The starting design was an antibody Fv whose heavy chain (HC) and light chain (LC) sat across helices and adjoining loops of a bacterial B12-binding domain-containing protein. All structures and effects on binding were computed predictions, not measurements.

Target: MLIAKPGLDGHDKGAKVVVHALKEAGIEVLYTGLHKTIDEIVNTALEEDVDVIGLSVYSGAHLPLSKKLMEQLKENKLTDKLVLVGGNIPLGDVKVLKEYGVAEVFPVGAKLDEIIEFIKKRVGERNEKI

Starting design: VH: QVQLQESGAEVMKPGASVKISCKATGYTFKFYHLEWVKQRPGHGLEWIGEIFPYLGTAYYNEKFKGKATFTADTSSNTAYMQLSSLTSEDSAVYYCARVFLGEIYWGQGTTLTVSS VL: DIELTQSPATLSVTPGDSVSLSCRASQSVEKVVHWYQQKSHESPRLLIKYASESASGIPSRFSGSGSGTDFTLSINSVETEDFGMYFCQQIYSEPSTFGGGTKLEIK

Predicted complex (target, then binder):
Amino acid sequence: MLIAKPGLDGHDKGAKVVVHALKEAGIEVLYTGLHKTIDEIVNTALEEDVDVIGLSVYSGAHLPLSKKLMEQLKENKLTDKLVLVGGNIPLGDVKVLKEYGVAEVFPVGAKLDEIIEFIKKRVGERNEKI
Amino acid sequence: QVQLQESGAEVMKPGASVKISCKATGYTFKFYHLEWVKQRPGHGLEWIGEIFPYLGTAYYNEKFKGKATFTADTSSNTAYMQLSSLTSEDSAVYYCARVFLGEIYWGQGTTLTVSS
Amino acid sequence: DIELTQSPATLSVTPGDSVSLSCRASQSVEKVVHWYQQKSHESPRLLIKYASESASGIPSRFSGSGSGTDFTLSINSVETEDFGMYFCQQIYSEPSTFGGGTKLEIK
């Protein structure tokens, strides 16, 4: 799983908590750190052959960043990647993100167990195919 | 290209149940929400709910809880809506739909007629 | 549930006229409103998304405006192919709801 903080978003505490919890649950996590462009996130996802991309956005730029991500994934024929968005997400933007193609949204206050369970379902399906 | 192919028209008696299918091609079915919409003549469009096929998680309009049940088969890329305890009020055209980048892709519609 | 009230119910015009269709929400839905056209015996067609964004392949004579509770679909110089039903939809709050529709018909 790739966790990224795109754009000029300097808020990384929530992302680091999620990264730590996922690693403790036995999920392989790549954390890109701060200030990544969407192009950089897509290139990392391709190079590392990740199945899941998580964006952590607290700056309020979640709509344009997520739209750009989904456009880039379409252009690179990577729409088989599961995309998650978390952070400071207003209620009215949750459905908009899903309409862009985001699989699930975790606003501030989302329980870590819910995030972990969602991602573990993806890992379980991958193992069943083996 | 994205295509949603619904099952054919149905004629049913009151009190019966029916299962409408929606087969998806042209995209990764399991990773995108699929919606169901009802249209009766003179009553416009009603959102029934949606399913996320990967988890089988369904979200229903309260008006349709107990009436509609969504399932999905990710191995056949097919979503299903079951309608129970049919009445004449269930006579309608039923659409499945998928949204991506704010664009919507509709099935062709399934006409359900409930008559005695 | 958020109610959407469309007006007028029917609008009779001559090709070449410019028209505006109204959609009013019972509470704020910000800009999270879509507009659809539906011709007889067809699936709905998305015209305007998120109040003012044109959907893919939609002629420029269609435009949308509004925020909060009041939304407008405008058609500059109506063409004969534009006659049919028009619906607004809010996706701000579950359940998503549709307006009752406006029939655009030839005068």
């Amino acid at each position: 799983m790739l966790i990224a903080k795109p754009g000029l978003d300097g808020h990384d505490k929530g992302a680091k908590v999620v990264v730590h919890a996922l690693k403790e649950a036995g999920i392989e996590v790549l954390y890109t750190g701060l200030h990544k462009t969407i192009d950089e996130i897509v290139n990392t996802a391709l190079e590392e052959d990740v199945d899941v991309i998580g964006l952590s956005v607290y700056s309020g730029a979640h709509l344009p960043l997520s739209k750009k991500l989904m456009e880039q994934l379409k252009e690179n024929k990577l729409t088989d990647k599961l995309v998650l968005v978390g952070g400071n997400i207003p209620l009215g933007d949750v459905k908009v993100l899903k309409e862009y193609g985001v699989a699930e949204v975790f606003p501030v206050g989302a329980k870590l167990d819910e995030i972990i369970e969602f991602i573990k379902k993806r890992v379980g399906e991958r193992n069943e195919k083996i | 290209q994205v295509q949603l192919q619904e099952s054919g028209a149905e004629v049913m008696k009151p009190g019966a149940s029916v299962k409408i299918s929606c087969k998806a091609t042209g995209y990764t079915f399991k990773f995108y929400h699929l919606e169901w919409v009802k249209q009766r003549p003179g009553h416009g469009l009603e959102w029934i709910g949606e399913i996320f096929p990967y988890l089988g998680t369904a979200y229903y309009n309260e008006k349709f809880k107990g009436k509609a049940t969504f399932t999905a088969d990710t191995s056949s890329n097919t979503a299903y809506m079951q309608l129970s305890s049919l009445t004449s009020e269930d006579s309608a055209v039923y659409y499945c739909a998928r949204v991506f980048l704010g664009e919507i892709y509709w099935g062709q519609g399934t006409t359900l007629t409930v008559s005695s | 549930d958020i109610e959407l009230t469309q007006s007028p119910a029917t609008l009779s015009v001559t090709p070449g006229d410019s028209v505006s269709l109204s959609c009013r929400a019972s509470q704020s839905v910000e800009k999270v409103v879509h507009w659809y056209q539906q011709k007889s015996h067809e699936s709905p067609r998305l015209l305007i998304k998120y109040a003012s964004e044109s959907a893919s392949g939609i002629p420029s004579r269609f435009s949308g405006s509004g925020s909060g509770t009041d939304f407008t679909l405008s058609i500059n110089s109506v063409e004969t192919e534009d006659f049919g039903m028009y619906f607004c939809q809010q996706i701000y709050s579950e359940p998503s709801t549709f307006g009752g529709g406006t029939k655009l018909e030839i005068k």

Numbering is sequential along each chain, and residues without an HC or LC label belong to the target. The third HC loop and the LC converged on a helix bearing K95, V96, E99 and Y100. HC E35 and HC E50 formed salt bridges with K95, while LC H34, LC Y50 and the HC backbone hydrogen-bonded to E99. The second HC loop lay against A103, F118 and K121.

With LC I91->E and LC Y92->F, the binder was predicted to bind far less avidly. In the third LC loop, the isoleucine had rested against K95 and E99, and the tyrosine against G92. The mutant could not be placed reliably. An acid near E99 was a plausible cause, but this pair did not separate it from the loss of the tyrosine hydroxyl.

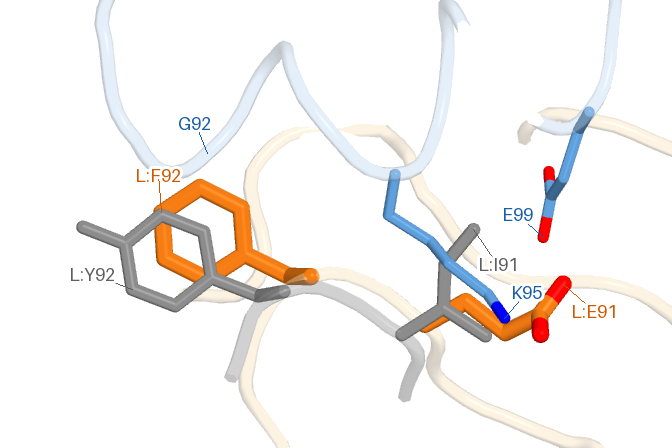
LC I91->E and LC Y92->F beside G92, K95 and E99, with old side chains gray, new ones orange and target residues blue. Each close-up shows one of several predicted models, with close polar atoms joined by dashes; some don't hold up in repeat predictions, and the text doesn't count them.

As for HC V99->A, the binder ended up with better predicted binding. Both side chains touched E99 from the third HC loop, but with alanine, neighbouring HC F100 gained a backbone hydrogen bond to E99. The smaller residue probably let the loop settle against the helix. This mutant became the parent sequence.

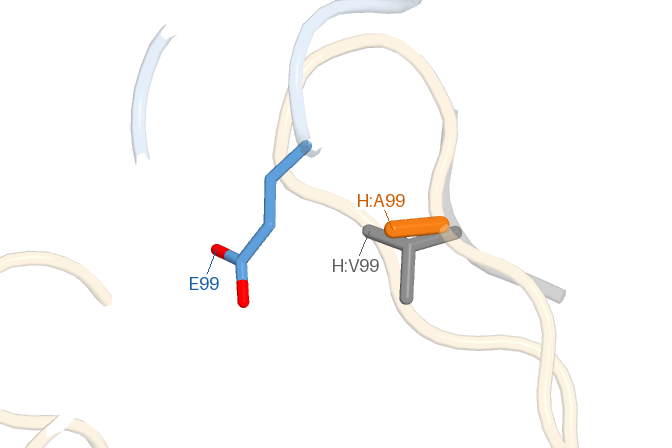
HC V99->A beside target E99.

The mutant carrying HC Y32->F and HC G102->D was expected to lose much of its affinity. HC Y32, in the first loop, had hydrogen-bonded to the T79 backbone and touched G101, while HC G102 had bonded backbone to backbone with E99. No dependable binding mode emerged. Aspartate may have crowded the helix or repelled E99, although neither substitution was tested alone.

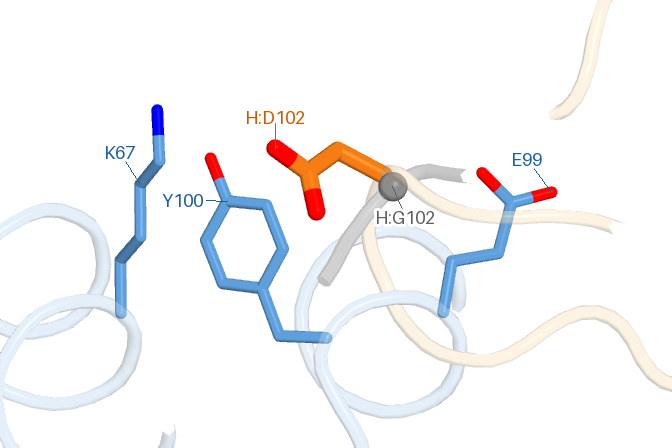
HC G102->D overlaid on the parent pose, near K67, E99 and Y100.

With HC A99->Y and LC Y92->Q, modelled binding was far weaker. The parent residues had contacted E99 and G92, respectively, and the mutant's position was uncertain. A bulky ring seemed ill suited to a site where alanine had outperformed valine, but removing the LC aromatic could also have mattered.

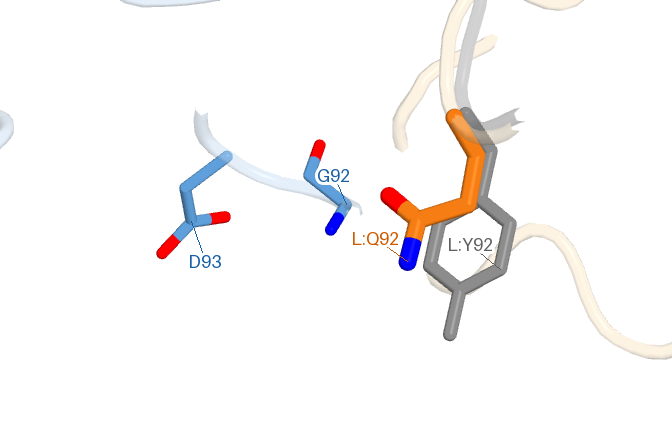
LC Y92->Q overlaid on the parent pose, near G92 and D93.

HC L55->F left the binder with far worse predicted binding. The leucine, in the second HC loop, had lain against F118 and K121, whereas the mutant found no well-defined placement. The contacts did not explain why another hydrophobic residue cost so much in this parent sequence.

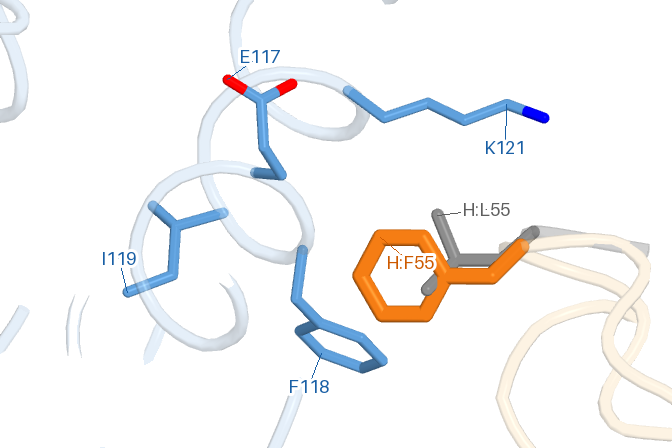
HC L55->F overlaid on the parent pose, near E117, F118, I119 and K121.

The mutant combining HC L55->P and HC F100->M was computed to lose affinity sharply. It replaced both the leucine facing F118 and the ring lying on M70, K74 and G101, and yielded no trustworthy complex. Proline may have distorted the second HC loop, but its effect could not be separated from that of methionine.

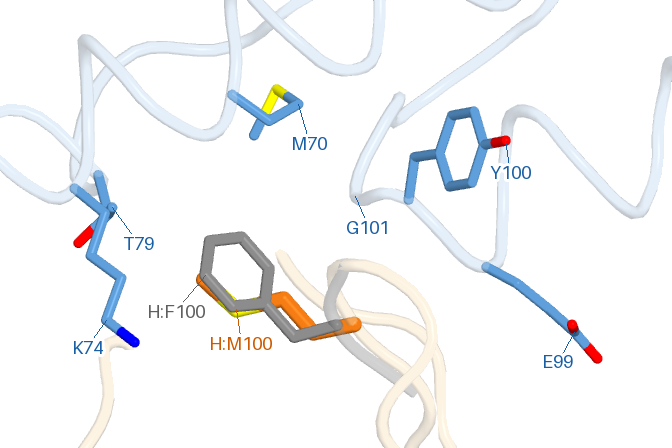
HC F100->M overlaid on the parent pose, near M70, K74, E99 and G101.

With HC Y32->L, the binder was predicted to bind more avidly. Leucine kept the contact with G101 but gave up the hydrogen bond to the T79 backbone. HC T28 traded its contact with D80 for a hydrogen bond to T79, and HC Y59 gained one to E104. A smaller nonpolar side chain apparently allowed the surrounding loops to adjust. The substitution joined the parent sequence.

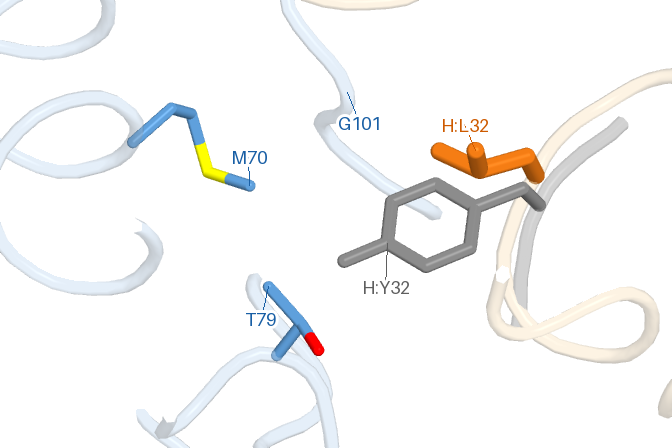
HC Y32->L beside M70, T79 and G101.

As for HC G102->R, computed binding ended up far worse. The glycine backbone had hydrogen-bonded to E99, and the mutant could not be positioned with confidence. Since even a charge complementary to E99 fared poorly, this site probably depended on the small size or backbone freedom of glycine.

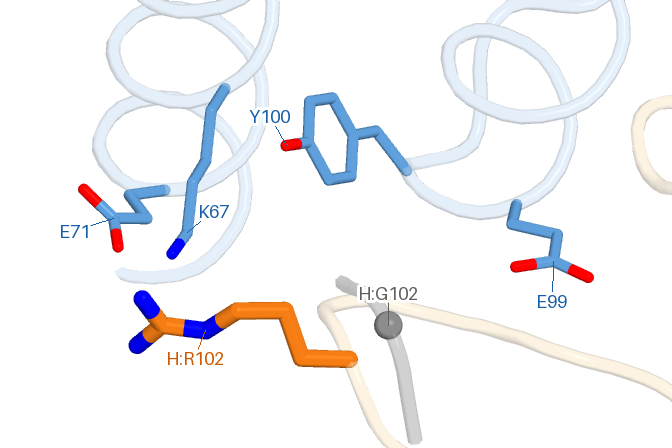
HC G102->R overlaid on the parent pose, near K67, E71, E99 and Y100.

The HC T57->S mutant was expected to keep roughly the affinity of the parent sequence. Neither residue at this second-loop position touched the target consistently, so the lost methyl group probably mattered little. The substitution was not retained.

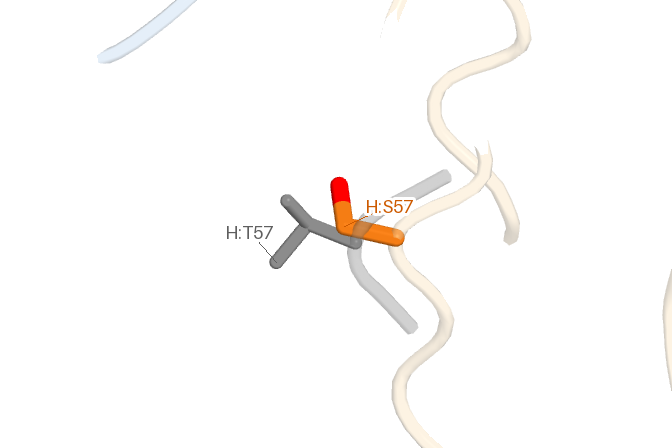
HC T57->S, with no target residue close enough to be drawn.

With HC E35->H, the binder was predicted to bind much as before. Histidine lost the salt bridge to K95 and made no steady contact, but it also removed a negative charge near E99. LC E94 picked up a salt bridge to K95, while HC K30 approached the similarly charged R122. These changes may have cancelled out, and the parent sequence was kept.

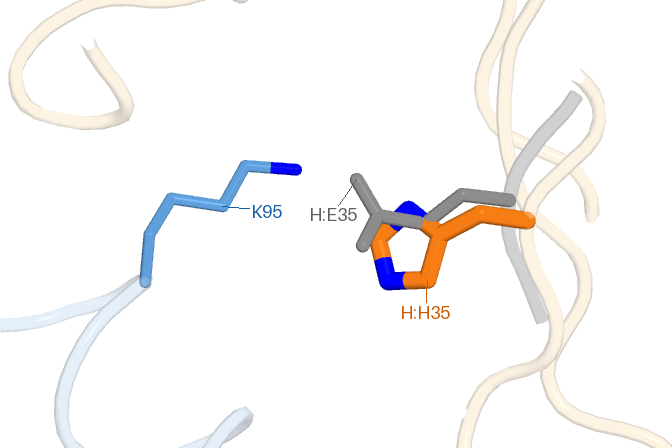
HC E35->H beside K95.

As for HC Y59->H, modelled binding ended up about the same. The tyrosine had hydrogen-bonded to E104 from the second HC loop, whereas the shorter histidine had no lasting partner. That bond therefore seemed to contribute little, and the substitution was not carried forward.

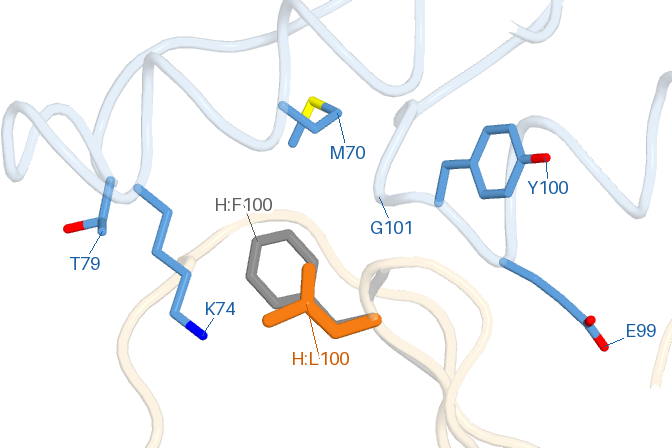
HC Y59->H beside K98 and E104.

The mutant pairing HC F100->L with LC H34->K was predicted to retain similar affinity. Leucine preserved the backbone bond to E99 but lost the ring's contacts with M70, K74 and G101, while HC F29 moved onto M70, L73 and K74. Lysine, in the first LC loop, turned a hydrogen bond with E99 into a salt bridge. The bonds to T79 and E104 disappeared, as did the contact between LC V32 and V96. Gains and losses apparently balanced, and neither substitution was kept.

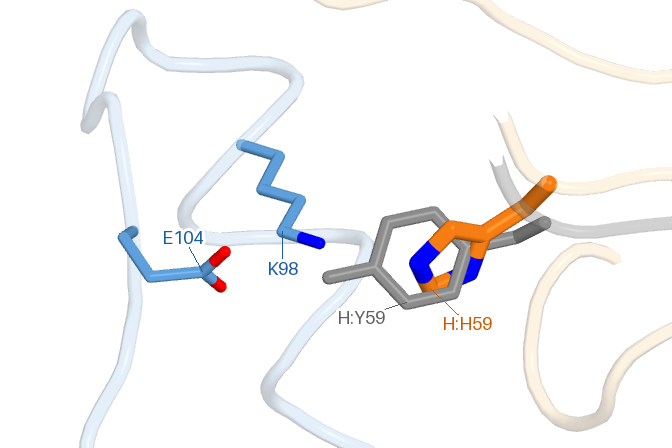
HC F100->L beside M70, K74, E99 and G101.

With HC L32->W and HC L101->P, the binder was expected to bind far less avidly. HC L32 had touched G101, and HC L101 had covered M70 and E71 while its backbone bonded to E99 and Y100. No reliable arrangement remained. Proline lacks an amide hydrogen and could have disrupted that bonding, though the bulk of tryptophan might also have contributed.

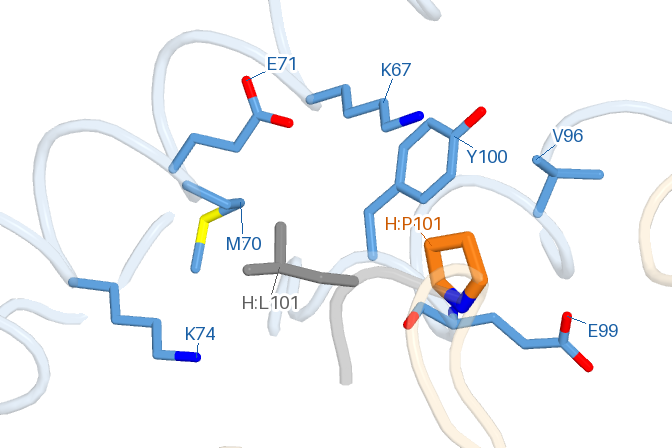
HC L101->P overlaid on the parent pose, near M70, E71, E99 and Y100.

As for LC I91->E on its own, predicted binding ended up far worse. Glutamate still lay against K95 and even formed a salt bridge with it, but isoleucine's contact with E99 gave way to a close approach of negative charges. Repulsion and the cost of burying an acid probably outweighed the new bridge, which could also account for the first mutant.

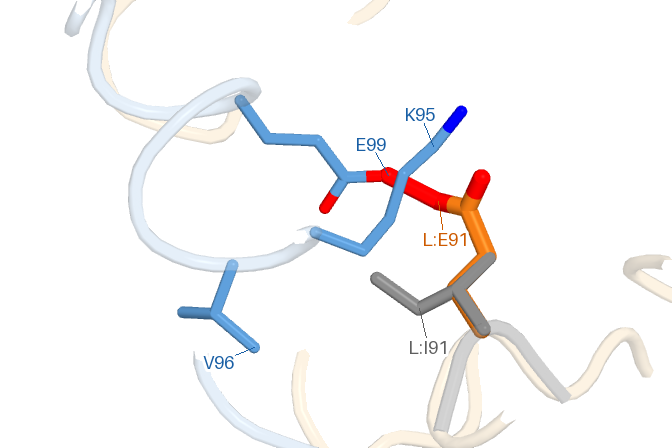
LC I91->E beside K95, V96 and E99.

The mutant carrying HC L55->F and LC E94->L was computed to gain affinity. Phenylalanine kept the contact with F118 and exchanged K121 for L82 and R122, while LC I91 additionally reached V96. HC F31 lost R122, HC F52 lost F118, and HC Y54 lost its bond to the K121 backbone. Neither residue at LC position 94 steadily touched the target. Because HC L55->F alone had fared badly earlier, its effect probably depended on LC E94->L, the intervening HC Y32->L, or both. The pair entered the parent sequence.

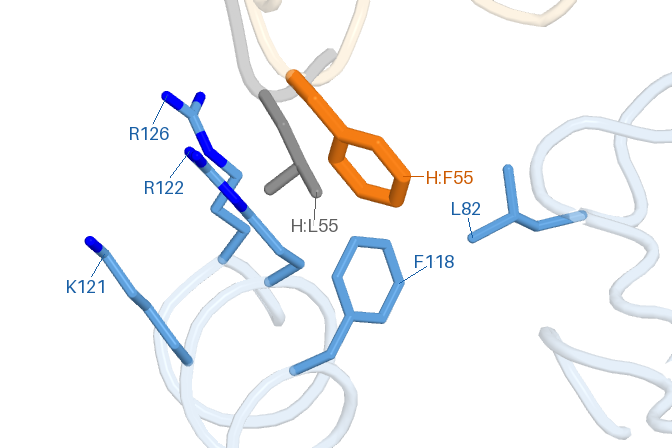
HC L55->F beside L82, F118, K121, R122 and R126.

With LC Y92->N, the binder was predicted to bind about as avidly as before. Tyrosine had rested on G92, whereas asparagine only grazed L91 and G92, suggesting that the ring was dispensable here. The substitution was not adopted.

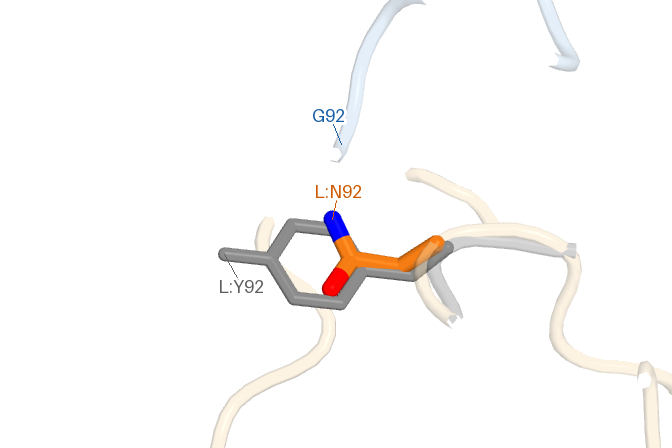
LC Y92->N beside G92.

The best design overall combined HC Y32->L, HC L55->F, HC V99->A and LC E94->L. It was predicted to bind far better than the starting design, with a confidently modelled interface.

Final design: VH: QVQLQESGAEVMKPGASVKISCKATGYTFKFLHLEWVKQRPGHGLEWIGEIFPYFGTAYYNEKFKGKATFTADTSSNTAYMQLSSLTSEDSAVYYCARAFLGEIYWGQGTTLTVSS VL: DIELTQSPATLSVTPGDSVSLSCRASQSVEKVVHWYQQKSHESPRLLIKYASESASGIPSRFSGSGSGTDFTLSINSVETEDFGMYFCQQIYSLPSTFGGGTKLEIK

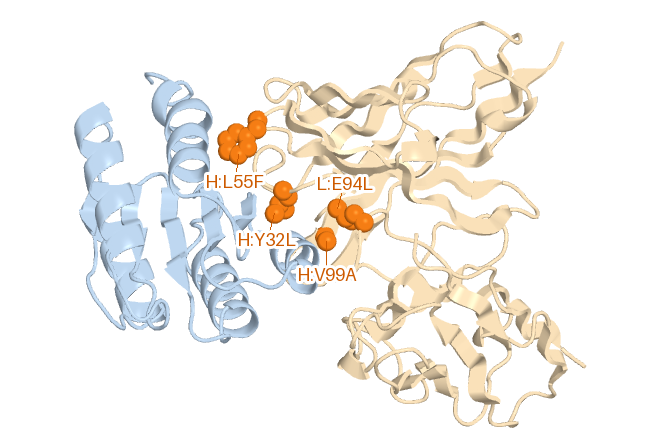
The final complex, with the target pale blue, the binder pale orange and side chains that differ from the start as orange spheres.

Taken together, the predictions favored a close fit around E99, with a small alanine at HC 99, leucine at HC 101, glycine at HC 102 and a loop backbone free to hydrogen-bond to the helix. Nonpolar LC I91 covered K95, V96 and E99, supported by hydrogen bonds from LC H34 and LC Y50 to E99 and salt bridges from HC E50 to K95 and K98. Farther out, the favored design placed hydrophobic side chains on the target: HC F100 on M70, HC L32 on G101 and, only in the final sequence context, HC F55 on L82 and F118. HC positions 35, 57 and 59 and LC position 92 tolerated the single substitutions tried. The predictions argued against an acid at LC 91 and arginine at HC 102 and, less certainly because they came in pairs, against aspartate at HC 102, large rings at HC 32 or HC 99, and proline at HC 55 or HC 101.